Target, a HEPN domain-containing protein from Paenibacillus (possibly one domain of it): MRYSEATKLLLKKSEGSFQSAKTDIENQIYDRAVSSLYYSAFQAVTAYMLHKEIRSKSHTQVRSFVNNELIRPGLISIELGKMYNKLMDMRSDADYSDTVTFTKDQVERLFEKVREFNLSIRNII
Starting binder, a nanobody: QVQLQESGGGLVQPGGSLRLSCAASGSISDLSYMGWYRQPPGKQREWVATILKNGDIRYADSVKGRFAISRDNAKNTVYLQMNDLKPEDTAVYYCNANYPPSQSWGQGTQVTVSS

Backbone model:
């Protein structure tokens, strides 16, 4: 399938956010790493949606797309879908909560799951 | 895209001091964080120190108490004061700036700690 330039740009932003998460973890900034990982996965899904000529306006529309168009048809595993939904909630905590913290182990496991998620998305574009 | 240039590296005896500078091509006050890495000969690049936008600072255990990171937003420059230098501090030192979804790296400055 042919990629538009807009689709290619979003995939590049997804990879950039993923690499930023790697740097965040190295610098022990785990709340930022959670946010970077969320945006990496979000941008990957948004790239897929754009490739299918679907425009998204919100985080909740993208989450609905993941659940209804990726998980339910079996294009992406249920486990990765649950990871996406949890990551969206965690991003809110990372950005706004004074009391929620994340451990290195939690974030490193999440990093590997997001790598798997983004690969699964690239495999179906 | 912010461009970074390190300076201040050199040859120093054990126990000595050096001050590294990282000059940015633009404003650094809005970047998420800036920091220093180093790559010892034949080893992977390793994290050294970070200063966050809000001023919080973090250090790798190996340099804690000996190195001090600081920032001058008016000069768009981050510094690494390196004291009580040891041979194992020998490395190319790199400056990094993180501003998602992008980040920038400098070209590096050589620090050699040798008798």
């Amino acid at each position: 399938m042919r990629y538009s330039e807009a689709t290619k740009l979003l995939l590049k932003k997804s990879e950039g956010s993923f690499q930023s998460a790697k740097t965040d973890i190295e610098n022990q900034i785990y709340d930022r790493a959670v946010s970077s990982l969320y945006y990496s996965a979000f941008q990957a899904v948004t790239a897929y949606m754009l490739h299918k000529e679907i425009r998204s306006k919100s985080h909740t529309q993208v989450r609905s797309f993941v659940n209804n168009e990726l998980i339910r048809p079996g294009l992406i595993s249920i486990e990765l879908g649950k990871m996406y939904n949890k990551l969206m909630d965690m991003r809110s905590d990372a950005d706004y909560s004074d009391t929620v913290t994340f451990t290195k182990d939690q974030v490193e496991r999440l990093f590997e799951k997001v790598r798997e998620f983004n690969l699964s998305i690239r495999n179906i574009i | 895209q912010v461009q970074l240039q390190e300076s201040g590296g050199g040859l120093v005896q054990p126990g000595g001091s050096l001050r590294l500078s990282c000059a940015a091509s633009g404003s650094i006050s809005d970047l998420s964080y800036m920091g220093w890495y180093r790559q010892p000969p034949g080893k992977q690049r390793e994290w050294v120190a970070t200063i966050l936008k809000n001023g919080d600072i973090r250090y790798a255990d190996s340099v804690k108490g000996r190195f001090a990171i600081s920032r001058d937003n008016a000069k768009n420059t981050v510094y690494l004061q390196m004291n009580d230098l040891k041979p194992e501090d020998t490395a190319v030192y790199y400056c990094n700036a993180n501003y998602p979804p992008s980040q920038s790296w400098g070209q590096g400055t050589q620090v050699t700690v040798s008798s």

Which part of the target does the nanobody face? The starting model sits on a mostly helical surface that includes the target's Gln19, Thr23, Asp24, Glu26, Asn27 and Arg32, with Gln28 and Ile29 in a loop. The surface is largely polar, with Ile29 as a greasy spot. On the binder, CDR1 places Tyr33 against Thr23, Asp24 and Ile29, while CDR2 uses Thr50, Leu52 and Arg58 around Asn27, Gln28 and Ile29. CDR3 reaches Gln19 and Thr23 through Gln103, and framework residues Tyr37 and Trp47 bond to Asn27. Numbering runs sequentially along each chain, not by an antibody scheme. The structures are computed models, and each change in binding is likewise a prediction, not a measurement.

Problem: What happens when the binder's CDR1 takes Ser32 to Lys and its CDR3 takes Asn96 to Leu? Ser32 hydrogen-bonds to the target's Arg32, and Asn96 only grazes Thr23.

Solution: The modelled interface improves greatly, and both mutations enter the running best. Lys32 now lies along the target's Arg32 despite their like charges, and Leu96 lightly touches Thr23 and Asn27. These contacts don't explain so large a gain.

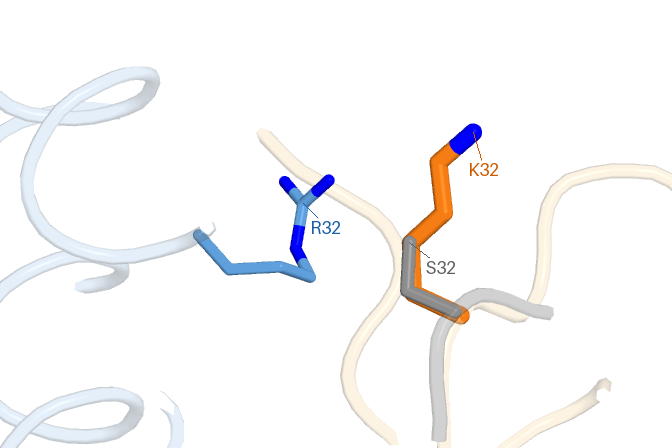
Close-up of Ser32 to Lys, with the old side chain in gray, the new one in orange and the target's Arg32 in blue. In every panel, a dashed line is a polar contact in that particular model; only those that persist from model to model count as bonds in the text.

Problem: Can CDR3 take three mutations at once, Asn98 to Asp, Pro100 to Gly and Gln103 to Glu? Asn98 sits lightly near the target's Ser20, Thr23 and Asp24, Pro100 rests on Ser20, and Gln103 hydrogen-bonds to Thr23.

Solution: The modelled interface deteriorates, so the running best stays. The binder shifts to a different pose, where Asp98 forms a salt bridge with the target's Lys52, Glu103 comes near the same lysine, and Gly100 lies close to His51 and Lys52. Perhaps the added negative charge favors Lys52 over the neighborhood of Asp24, but the three changes can't be separated.

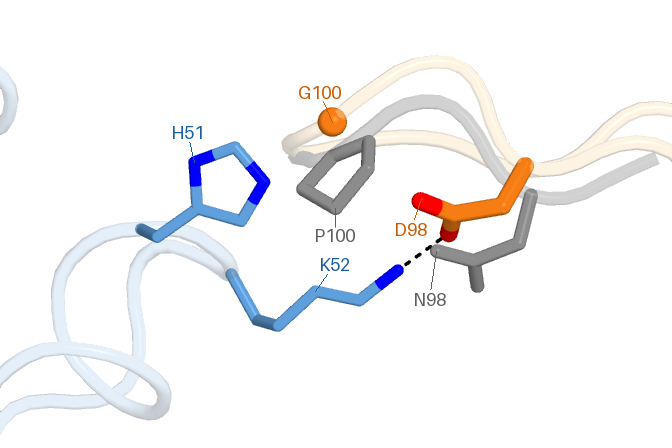
Close-up of Asn98 to Asp and Pro100 to Gly, the old binder laid onto the new pose, with the target's His51 and Lys52.

Problem: What if leucine replaces three binder residues: Tyr33 in CDR1, Tyr59 in CDR2 and Pro100 in CDR3? Tyr33 packs on the target's Thr23, Asp24, Asn27, Ile29 and Arg32 and hydrogen-bonds to both the side chain and the backbone of Asp24. Tyr59 skims Gln28, and Pro100 rests on Ser20.

Solution: The modelled interface deteriorates severely, and the running best is kept. The model finds no reliable placement, so there are no new contacts to read. Leucine is greasy but has no hydroxyl to bond with Asp24, which may matter, though three mutations share the result.

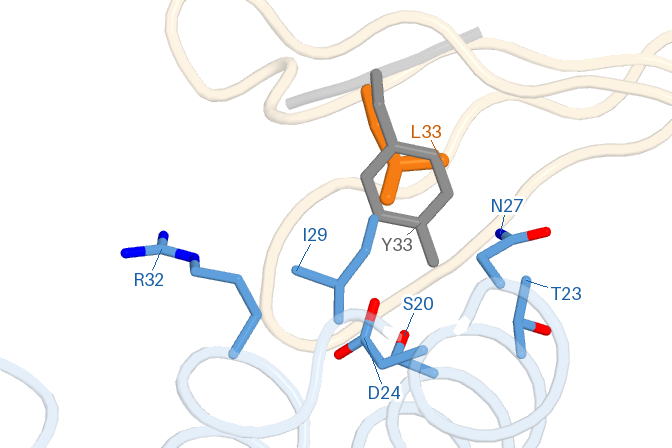
Close-up of Tyr33 to Leu, with the target's Ser20, Thr23, Asp24, Asn27, Ile29 and Arg32.

Problem: Do two residues at the edge of the contact matter? This design changes Tyr59 to Ile in CDR2 and Ser102 to Thr in CDR3. Tyr59 skims the target's Gln28, and Ser102 grazes Ser20.

Solution: The modelled interface is essentially unchanged, and the running best remains as it was. Ile59 has no steady contact with the target, while Thr102 still grazes Ser20. The likely reason is that neither original side chain was contributing much.

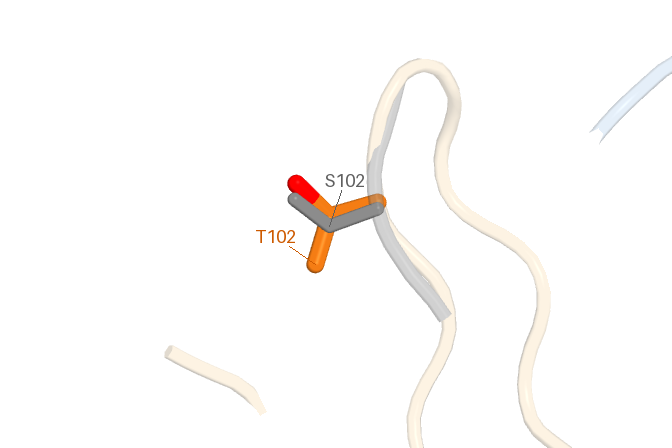
Close-up of Ser102 to Thr, where no target residue is close enough to be drawn.

Problem: Would smaller side chains serve at two positions, with Lys32 to Thr in CDR1 and Pro100 to Gly in CDR3? Lys32 lies along the like-charged Arg32 of the target, and Pro100 packs on Ser20.

Solution: The modelled interface deteriorates, and neither mutation is kept. Thr32 touches Arg32 only lightly, and Gly100 hovers near Arg32 and Ser36. Leu96 now packs on Thr23, while Pro101 gains Ser17, along with a bond from its own backbone to Ser20, but loses Gly16. Tyr33 no longer packs on Thr23 or Arg32. Smaller side chains offer less surface, a plausible but unisolated cause.

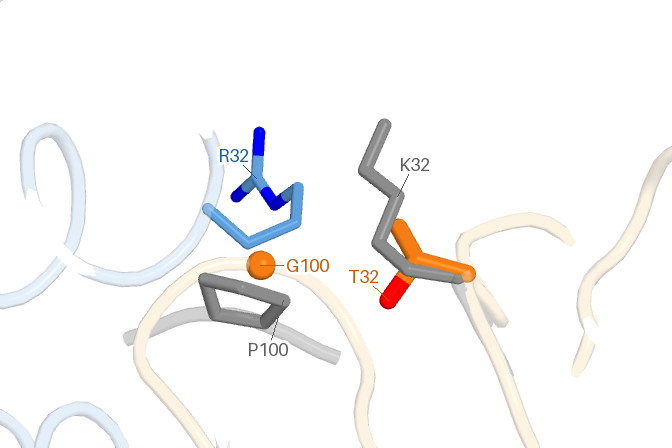
Close-up of Pro100 to Gly and Lys32 to Thr, the old binder laid onto the new pose, with the target's Arg32.

Problem: What do Gly35 to Pro in CDR1 and Pro100 to Arg with Ser102 to Asn in CDR3 do together? Gly35 has no steady contact, Pro100 packs on the target's Ser20, and Ser102 grazes that same serine.

Solution: The modelled interface improves, and all three mutations join the running best. Pro35 now packs on Asn27. Arg100 spreads over Ser17, Ser20, Ser35 and Ser36, hydrogen-bonding to the last two, while Asn102 has no steady contact. Nearby, Leu96 packs on Thr23, and Asn98 packs on Ser20 and bonds through its backbone to Arg32. A long, polar arginine plausibly suits this serine-rich patch, though the credit is shared.

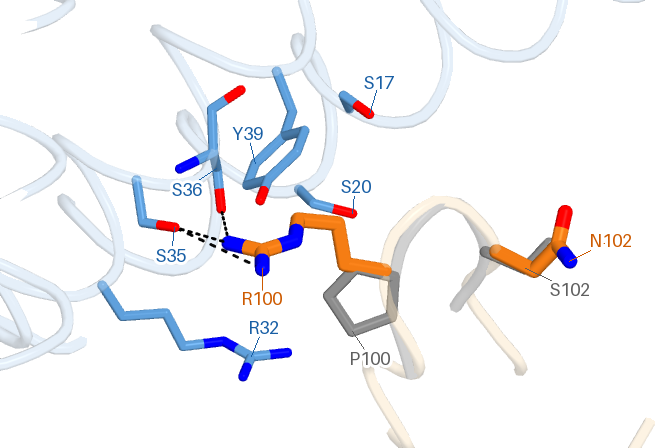
Close-up of Pro100 to Arg and Ser102 to Asn, with the target's Ser17, Ser20, Arg32, Ser35, Ser36 and Tyr39.

Problem: Can Tyr33 become Val while CDR3 takes Leu96 to Phe and Pro101 to Phe? Tyr33 bonds to Asp24 of the target and packs on Asp24, Asn27, Ile29 and Arg32. Leu96 packs on Thr23, and Pro101 on Gly16 and Ser17.

Solution: A severe deterioration of the modelled interface leaves the running best in place. No trustworthy pose emerges, so the fate of each contact is unknown. Valine has neither the ring nor the hydroxyl of tyrosine, a possible cause that the two phenylalanines obscure.

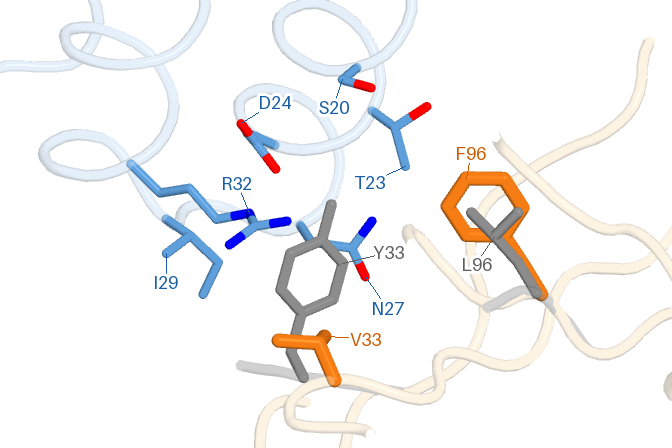
Close-up of Tyr33 to Val and Leu96 to Phe, the variant laid onto the earlier design's pose, with the target's Ser20, Thr23, Asp24, Asn27, Ile29 and Arg32.

Problem: How does CDR3 fare with Leu96 to Phe and Asn98 to Asp? Leu96 packs on the target's Thr23. Asn98 hydrogen-bonds through its side chain to Ser20, including that residue's backbone, and to Asp24, and its own backbone bonds to Arg32.

Solution: The modelled interface again deteriorates severely, and the running best is unchanged. The prediction doesn't settle on a binding mode. Asp98 would put a negative charge near the target's Asp24, where repulsion is plausible, but Phe96 may contribute too.

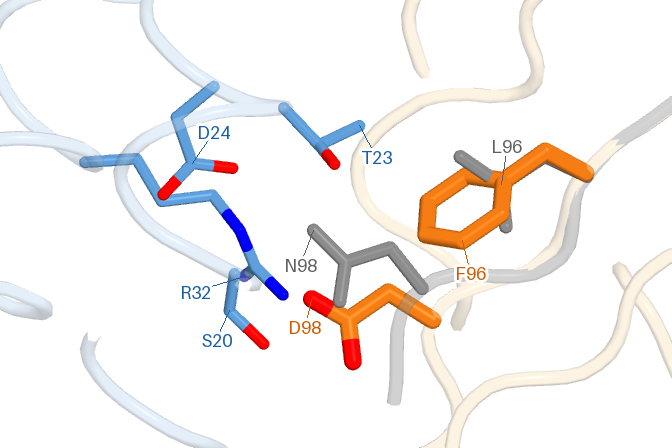
Close-up of Asn98 to Asp and Leu96 to Phe, the variant laid onto the earlier design's pose, with the target's Ser20, Thr23, Asp24 and Arg32.

Problem: What follows from Tyr33 to Leu, Arg58 to His and Arg100 to Tyr, one mutation in each CDR? Tyr33 holds Asp24 of the target by hydrogen bonds, Arg58 bonds to the backbone of Gln28, and Arg100 covers Ser17, Ser20, Ser35 and Ser36 with bonds to the last two.

Solution: The modelled interface deteriorates badly, so none of the three is retained. The new binding mode can't be determined with any confidence. Losing tyrosine's hydroxyl next to Asp24 is one plausible reason, but the design doesn't isolate it.

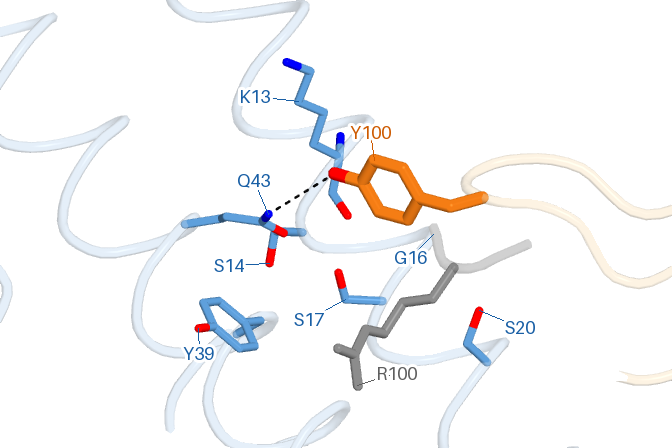
Close-up of Arg100 to Tyr, with the target's Lys13, Ser14, Gly16, Ser17, Ser20, Tyr39 and Gln43.

Problem: Can the binder change Lys32 to Asn in CDR1 and Thr50 to His in CDR2? Lys32 now forms a salt bridge with the target's Asp31 and packs on Arg32. Thr50 hydrogen-bonds to Asn27 and packs on it.

Solution: The running best stands, because the modelled interface deteriorates severely. No dependable pose is available for comparison. Histidine is bulkier than threonine and may fit poorly against Asn27, though the pair doesn't show which mutation does the harm.

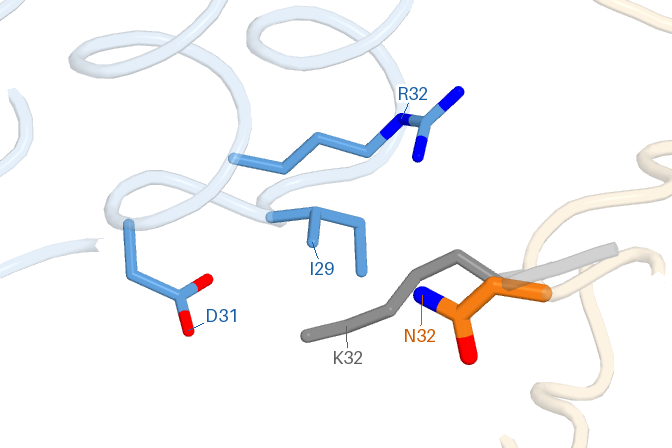
Close-up of Lys32 to Asn, the variant laid onto the earlier design's pose, with the target's Ile29, Asp31 and Arg32.

Problem: What if Lys32 returns to Ser, Leu96 becomes Asn again and Arg100 changes to Met? Lys32 pairs with the target's Asp31 and packs on Arg32, Leu96 packs on Thr23, and Arg100 packs on and bonds with the serine patch.

Solution: The modelled interface improves, and all three mutations are carried forward. Ser32 hydrogen-bonds to Arg32 and packs on it, while Asn96 only brushes Thr23. Met100 packs on Ser17, Ser20, Ser36 and Tyr39. Asn98 and Gln103 now pack on Thr23, although the bond from Asn98's backbone to Arg32 is lost. Methionine's long, nonpolar side chain plausibly suits the ring of Tyr39, but the gain belongs to the set.

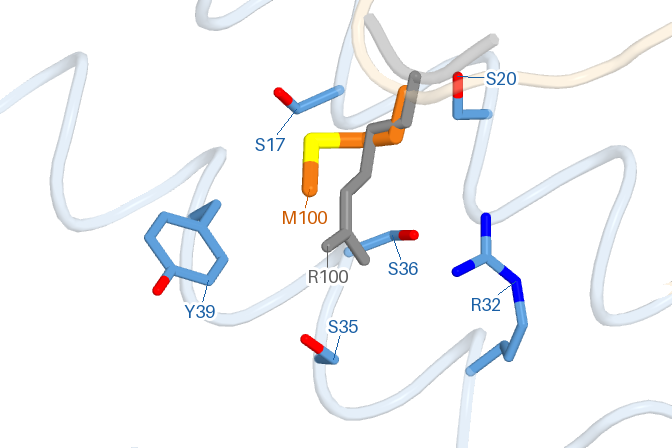
Close-up of Arg100 to Met, with the target's Ser17, Ser20, Arg32, Ser35, Ser36 and Tyr39.

Problem: Does the binder accept Tyr33 to Leu, Leu52 to Ile and Asn98 to Arg? Tyr33 bonds to Asp24 of the target and packs on Thr23, Asp24, Asn27 and Ile29. Leu52 packs on Ile29, and Asn98 bonds to Ser20 and Asp24.

Solution: The modelled interface suffers a severe deterioration, and the running best is untouched. Its geometry is too uncertain to interpret. Arginine is much larger than asparagine and may not fit where Asn98 sits, but the other two changes could also be responsible.

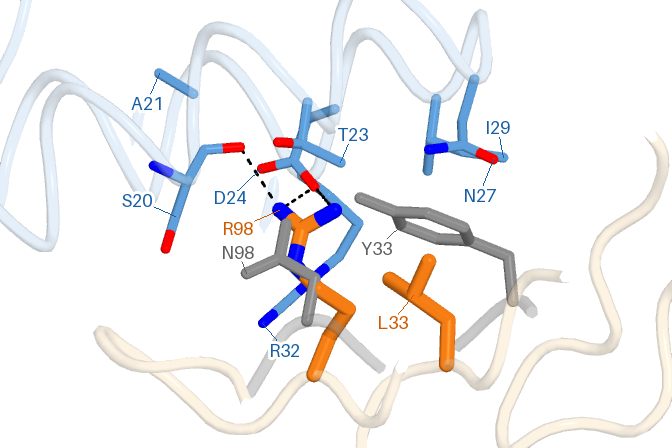
Close-up of Asn98 to Arg and Tyr33 to Leu, with the target's Ser20, Ala21, Thr23, Asp24, Asn27, Ile29 and Arg32.

Problem: What do Ser32 to Pro in CDR1 and Leu52 to Phe in CDR2 change? Ser32 hydrogen-bonds to the target's Arg32 and packs on it, while Leu52 packs on Ile29.

Solution: The modelled interface deteriorates, though a pose is still found, and the running best is kept. Pro32 packs on Arg32 without the hydrogen bond, and Phe52 still packs on Ile29. The lost bond may contribute, although Lys32 managed without it in an earlier improved design.

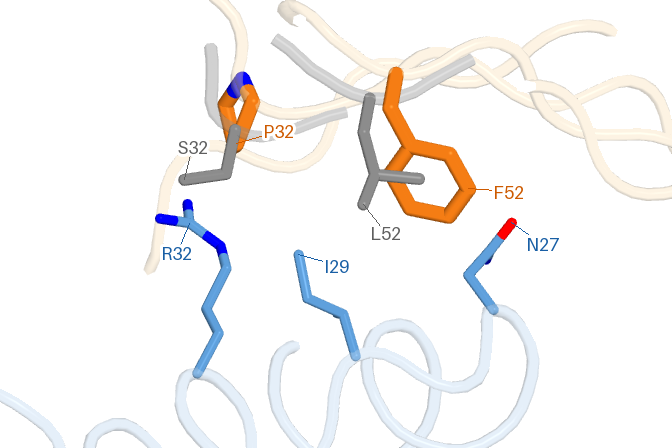
Close-up of Ser32 to Pro and Leu52 to Phe, with the target's Asn27, Ile29 and Arg32.

Problem: Could Tyr33 to Lys, Arg58 to Tyr and Gln103 to His work together? Tyr33 packs around Asp24 of the target and bonds to it, Arg58 bonds to the backbone of Gln28 and packs on that residue, and Gln103 bonds to Thr23 and the backbone of Gln19.

Solution: The modelled interface deteriorates severely, leaving the running best as it was. The contacts can't be assigned, because no pose is convincing. Lysine's positive charge might seem to suit Asp24, but it lacks tyrosine's aromatic ring, which may count for more here.

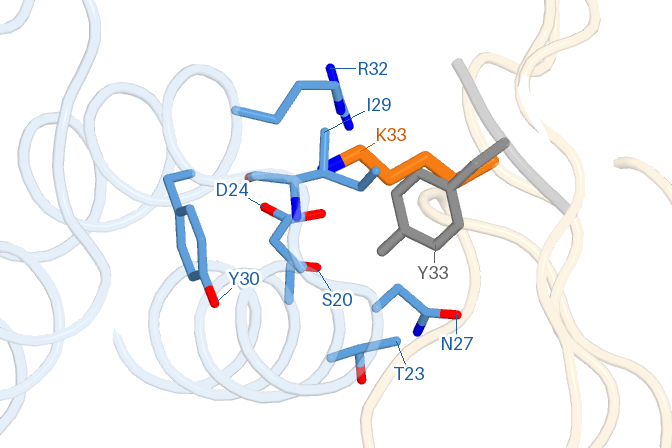
Close-up of Tyr33 to Lys, the variant laid onto the earlier design's pose, with the target's Ser20, Thr23, Asp24, Asn27, Ile29, Tyr30 and Arg32.

Problem: What comes of Ser32 to Gln, Leu52 to Glu and Gln103 to Arg, again one mutation per CDR? Ser32 bonds to the target's Arg32, Leu52 packs on Ile29, and Gln103 bonds to Thr23 and the backbone of Gln19.

Solution: None of these mutations is adopted, since the modelled interface deteriorates severely. The model offers no firm arrangement of the two partners. A charged glutamate is a poor match for greasy Ile29, a likely but unproven contributor.

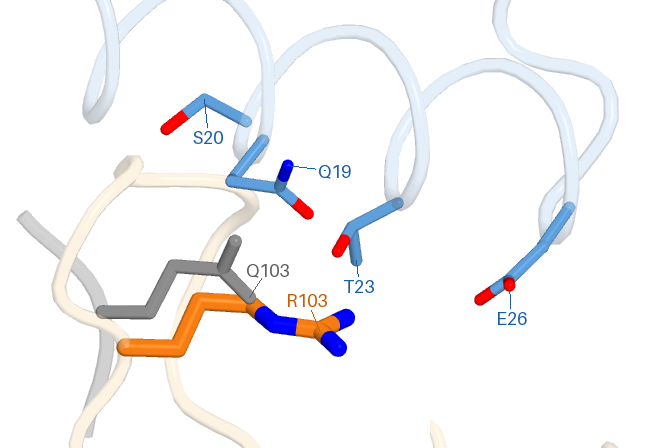
Close-up of Gln103 to Arg, the variant laid onto the earlier design's pose, with the target's Gln19, Ser20, Thr23 and Glu26.

Problem: Can Pro35 become Tyr, Arg58 become Leu and Pro101 become Ile? Pro35 packs on the target's Asn27, Arg58 bonds to the backbone of Gln28, and Pro101 packs on Lys13, Gly16 and Ser17.

Solution: The running best survives this design too, as the modelled interface deteriorates severely. No placement is secure enough to describe. Leucine's side chain can't hydrogen-bond to Gln28 as arginine's does, a reasonable partial explanation.

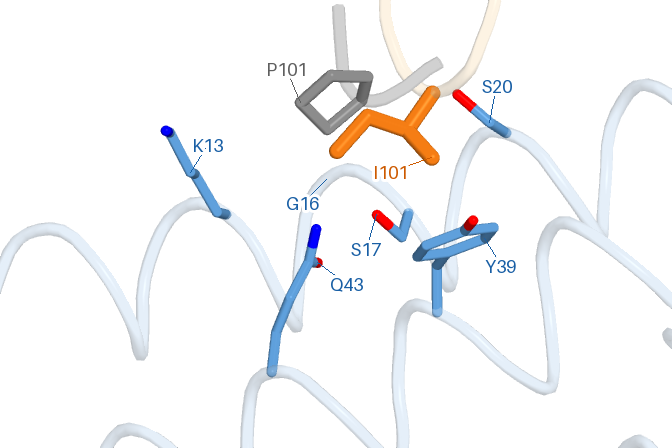
Close-up of Pro101 to Ile, the variant laid onto the earlier design's pose, with the target's Lys13, Gly16, Ser17, Ser20, Tyr39 and Gln43.

Problem: Is a gentler change at Arg58, to Lys, acceptable alongside Pro101 to Asp? Arg58 bonds to the backbone of the target's Gln28, and Pro101 packs on Lys13, Gly16 and Ser17.

Solution: The modelled interface deteriorates severely, and the running best holds. The pose is unreliable, so the new contacts remain unknown. Aspartate replaces a compact nonpolar side chain with a charged one, which may spoil the packing even with Lys13 nearby, but the change at Arg58 could also be to blame.

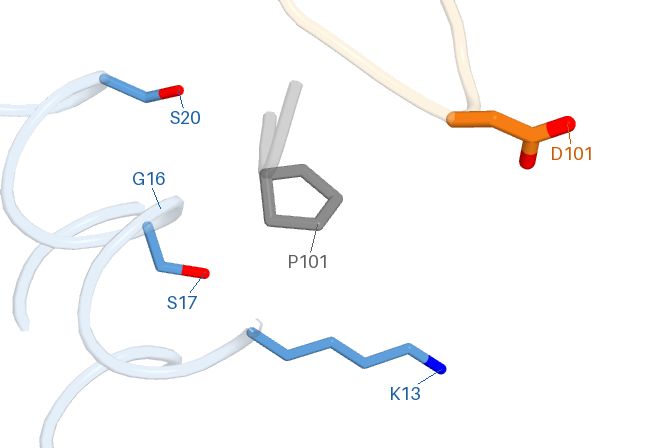
Close-up of Pro101 to Asp, the variant laid onto the earlier design's pose, with the target's Lys13, Gly16, Ser17 and Ser20.

Problem: What happens with Ser32 to Phe and Pro35 to Asp in CDR1, plus Asn102 to Gly in CDR3? Ser32 bonds to the target's Arg32, Pro35 packs on Asn27, and Asn102 grazes Ser20.

Solution: The modelled interface deteriorates severely, and none of the mutations is kept. Once more, no credible pose supports a contact-by-contact account. Asp35 puts a charge where a nonpolar proline had packed, one possible reason among three changes.

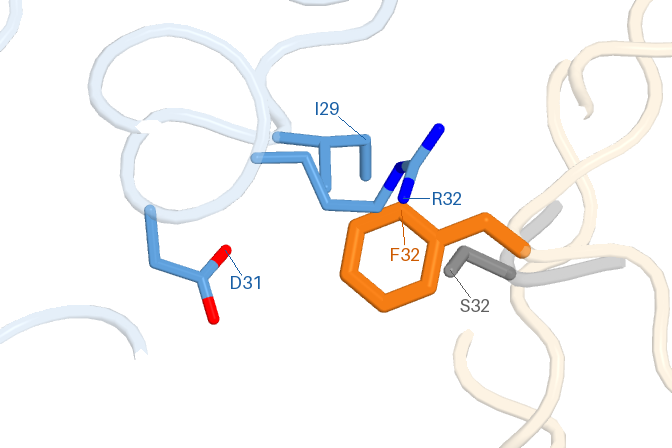
Close-up of Ser32 to Phe, the variant laid onto the earlier design's pose, with the target's Ile29, Asp31 and Arg32.

Which design is the overall best? It is the one that brought in Met100 and restored Ser32 and Asn96. Relative to the start it carries Gly35 to Pro, Pro100 to Met and Ser102 to Asn, and its modelled interface is greatly improved.

Final binder: QVQLQESGGGLVQPGGSLRLSCAASGSISDLSYMPWYRQPPGKQREWVATILKNGDIRYADSVKGRFAISRDNAKNTVYLQMNDLKPEDTAVYYCNANYMPNQSWGQGTQVTVSS

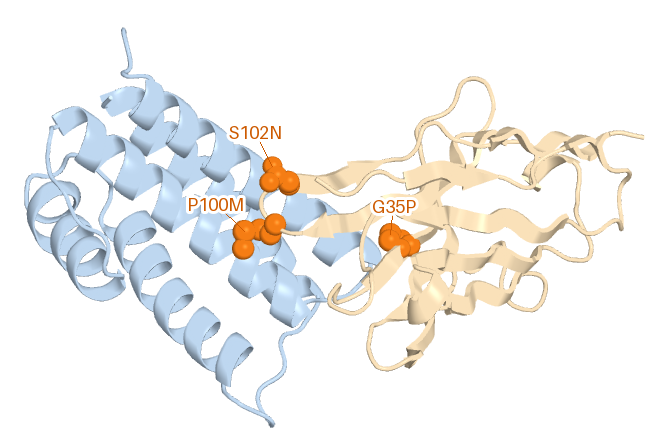
The whole final complex, with the target in pale blue, the binder in pale orange and the side chains that differ from the start as orange spheres.

What does this target want from a binder? The predictions favor an aromatic residue with a hydroxyl at position 33, where Tyr33 packs around Asp24 and bonds to it; every design with Leu, Val or Lys there deteriorates severely, always alongside other mutations. They also favor small, polar Thr50 on Asn27, nonpolar Leu52 on Ile29, and Arg58 on the backbone of Gln28, where His, Tyr, Leu and even Lys appear only in failed designs. In CDR3, Asn98 and Gln103 supply polar contacts to Ser20, Asp24, Thr23 and Gln19, and acidic or basic replacements at either accompany losses. Compact Pro101 suits Lys13, Gly16 and Ser17.

Where is there room to change? Position 100 seems to reward a long, flexible side chain: Arg and then Met arrive in improved designs, while Gly, Leu and Tyr come with losses. Position 32 accepts Ser or Lys beside Arg32, but Thr, Pro, Asn, Gln and Phe all accompany deterioration. Pro35 arrives with a gain, and neither Tyr nor Asp replaces it successfully. Position 96 allows Asn or Leu, while Phe appears only in failures. Positions 59 and 102 look tolerant of modest changes. Since every design combines mutations, these remain tendencies; testing them singly would show which ones hold.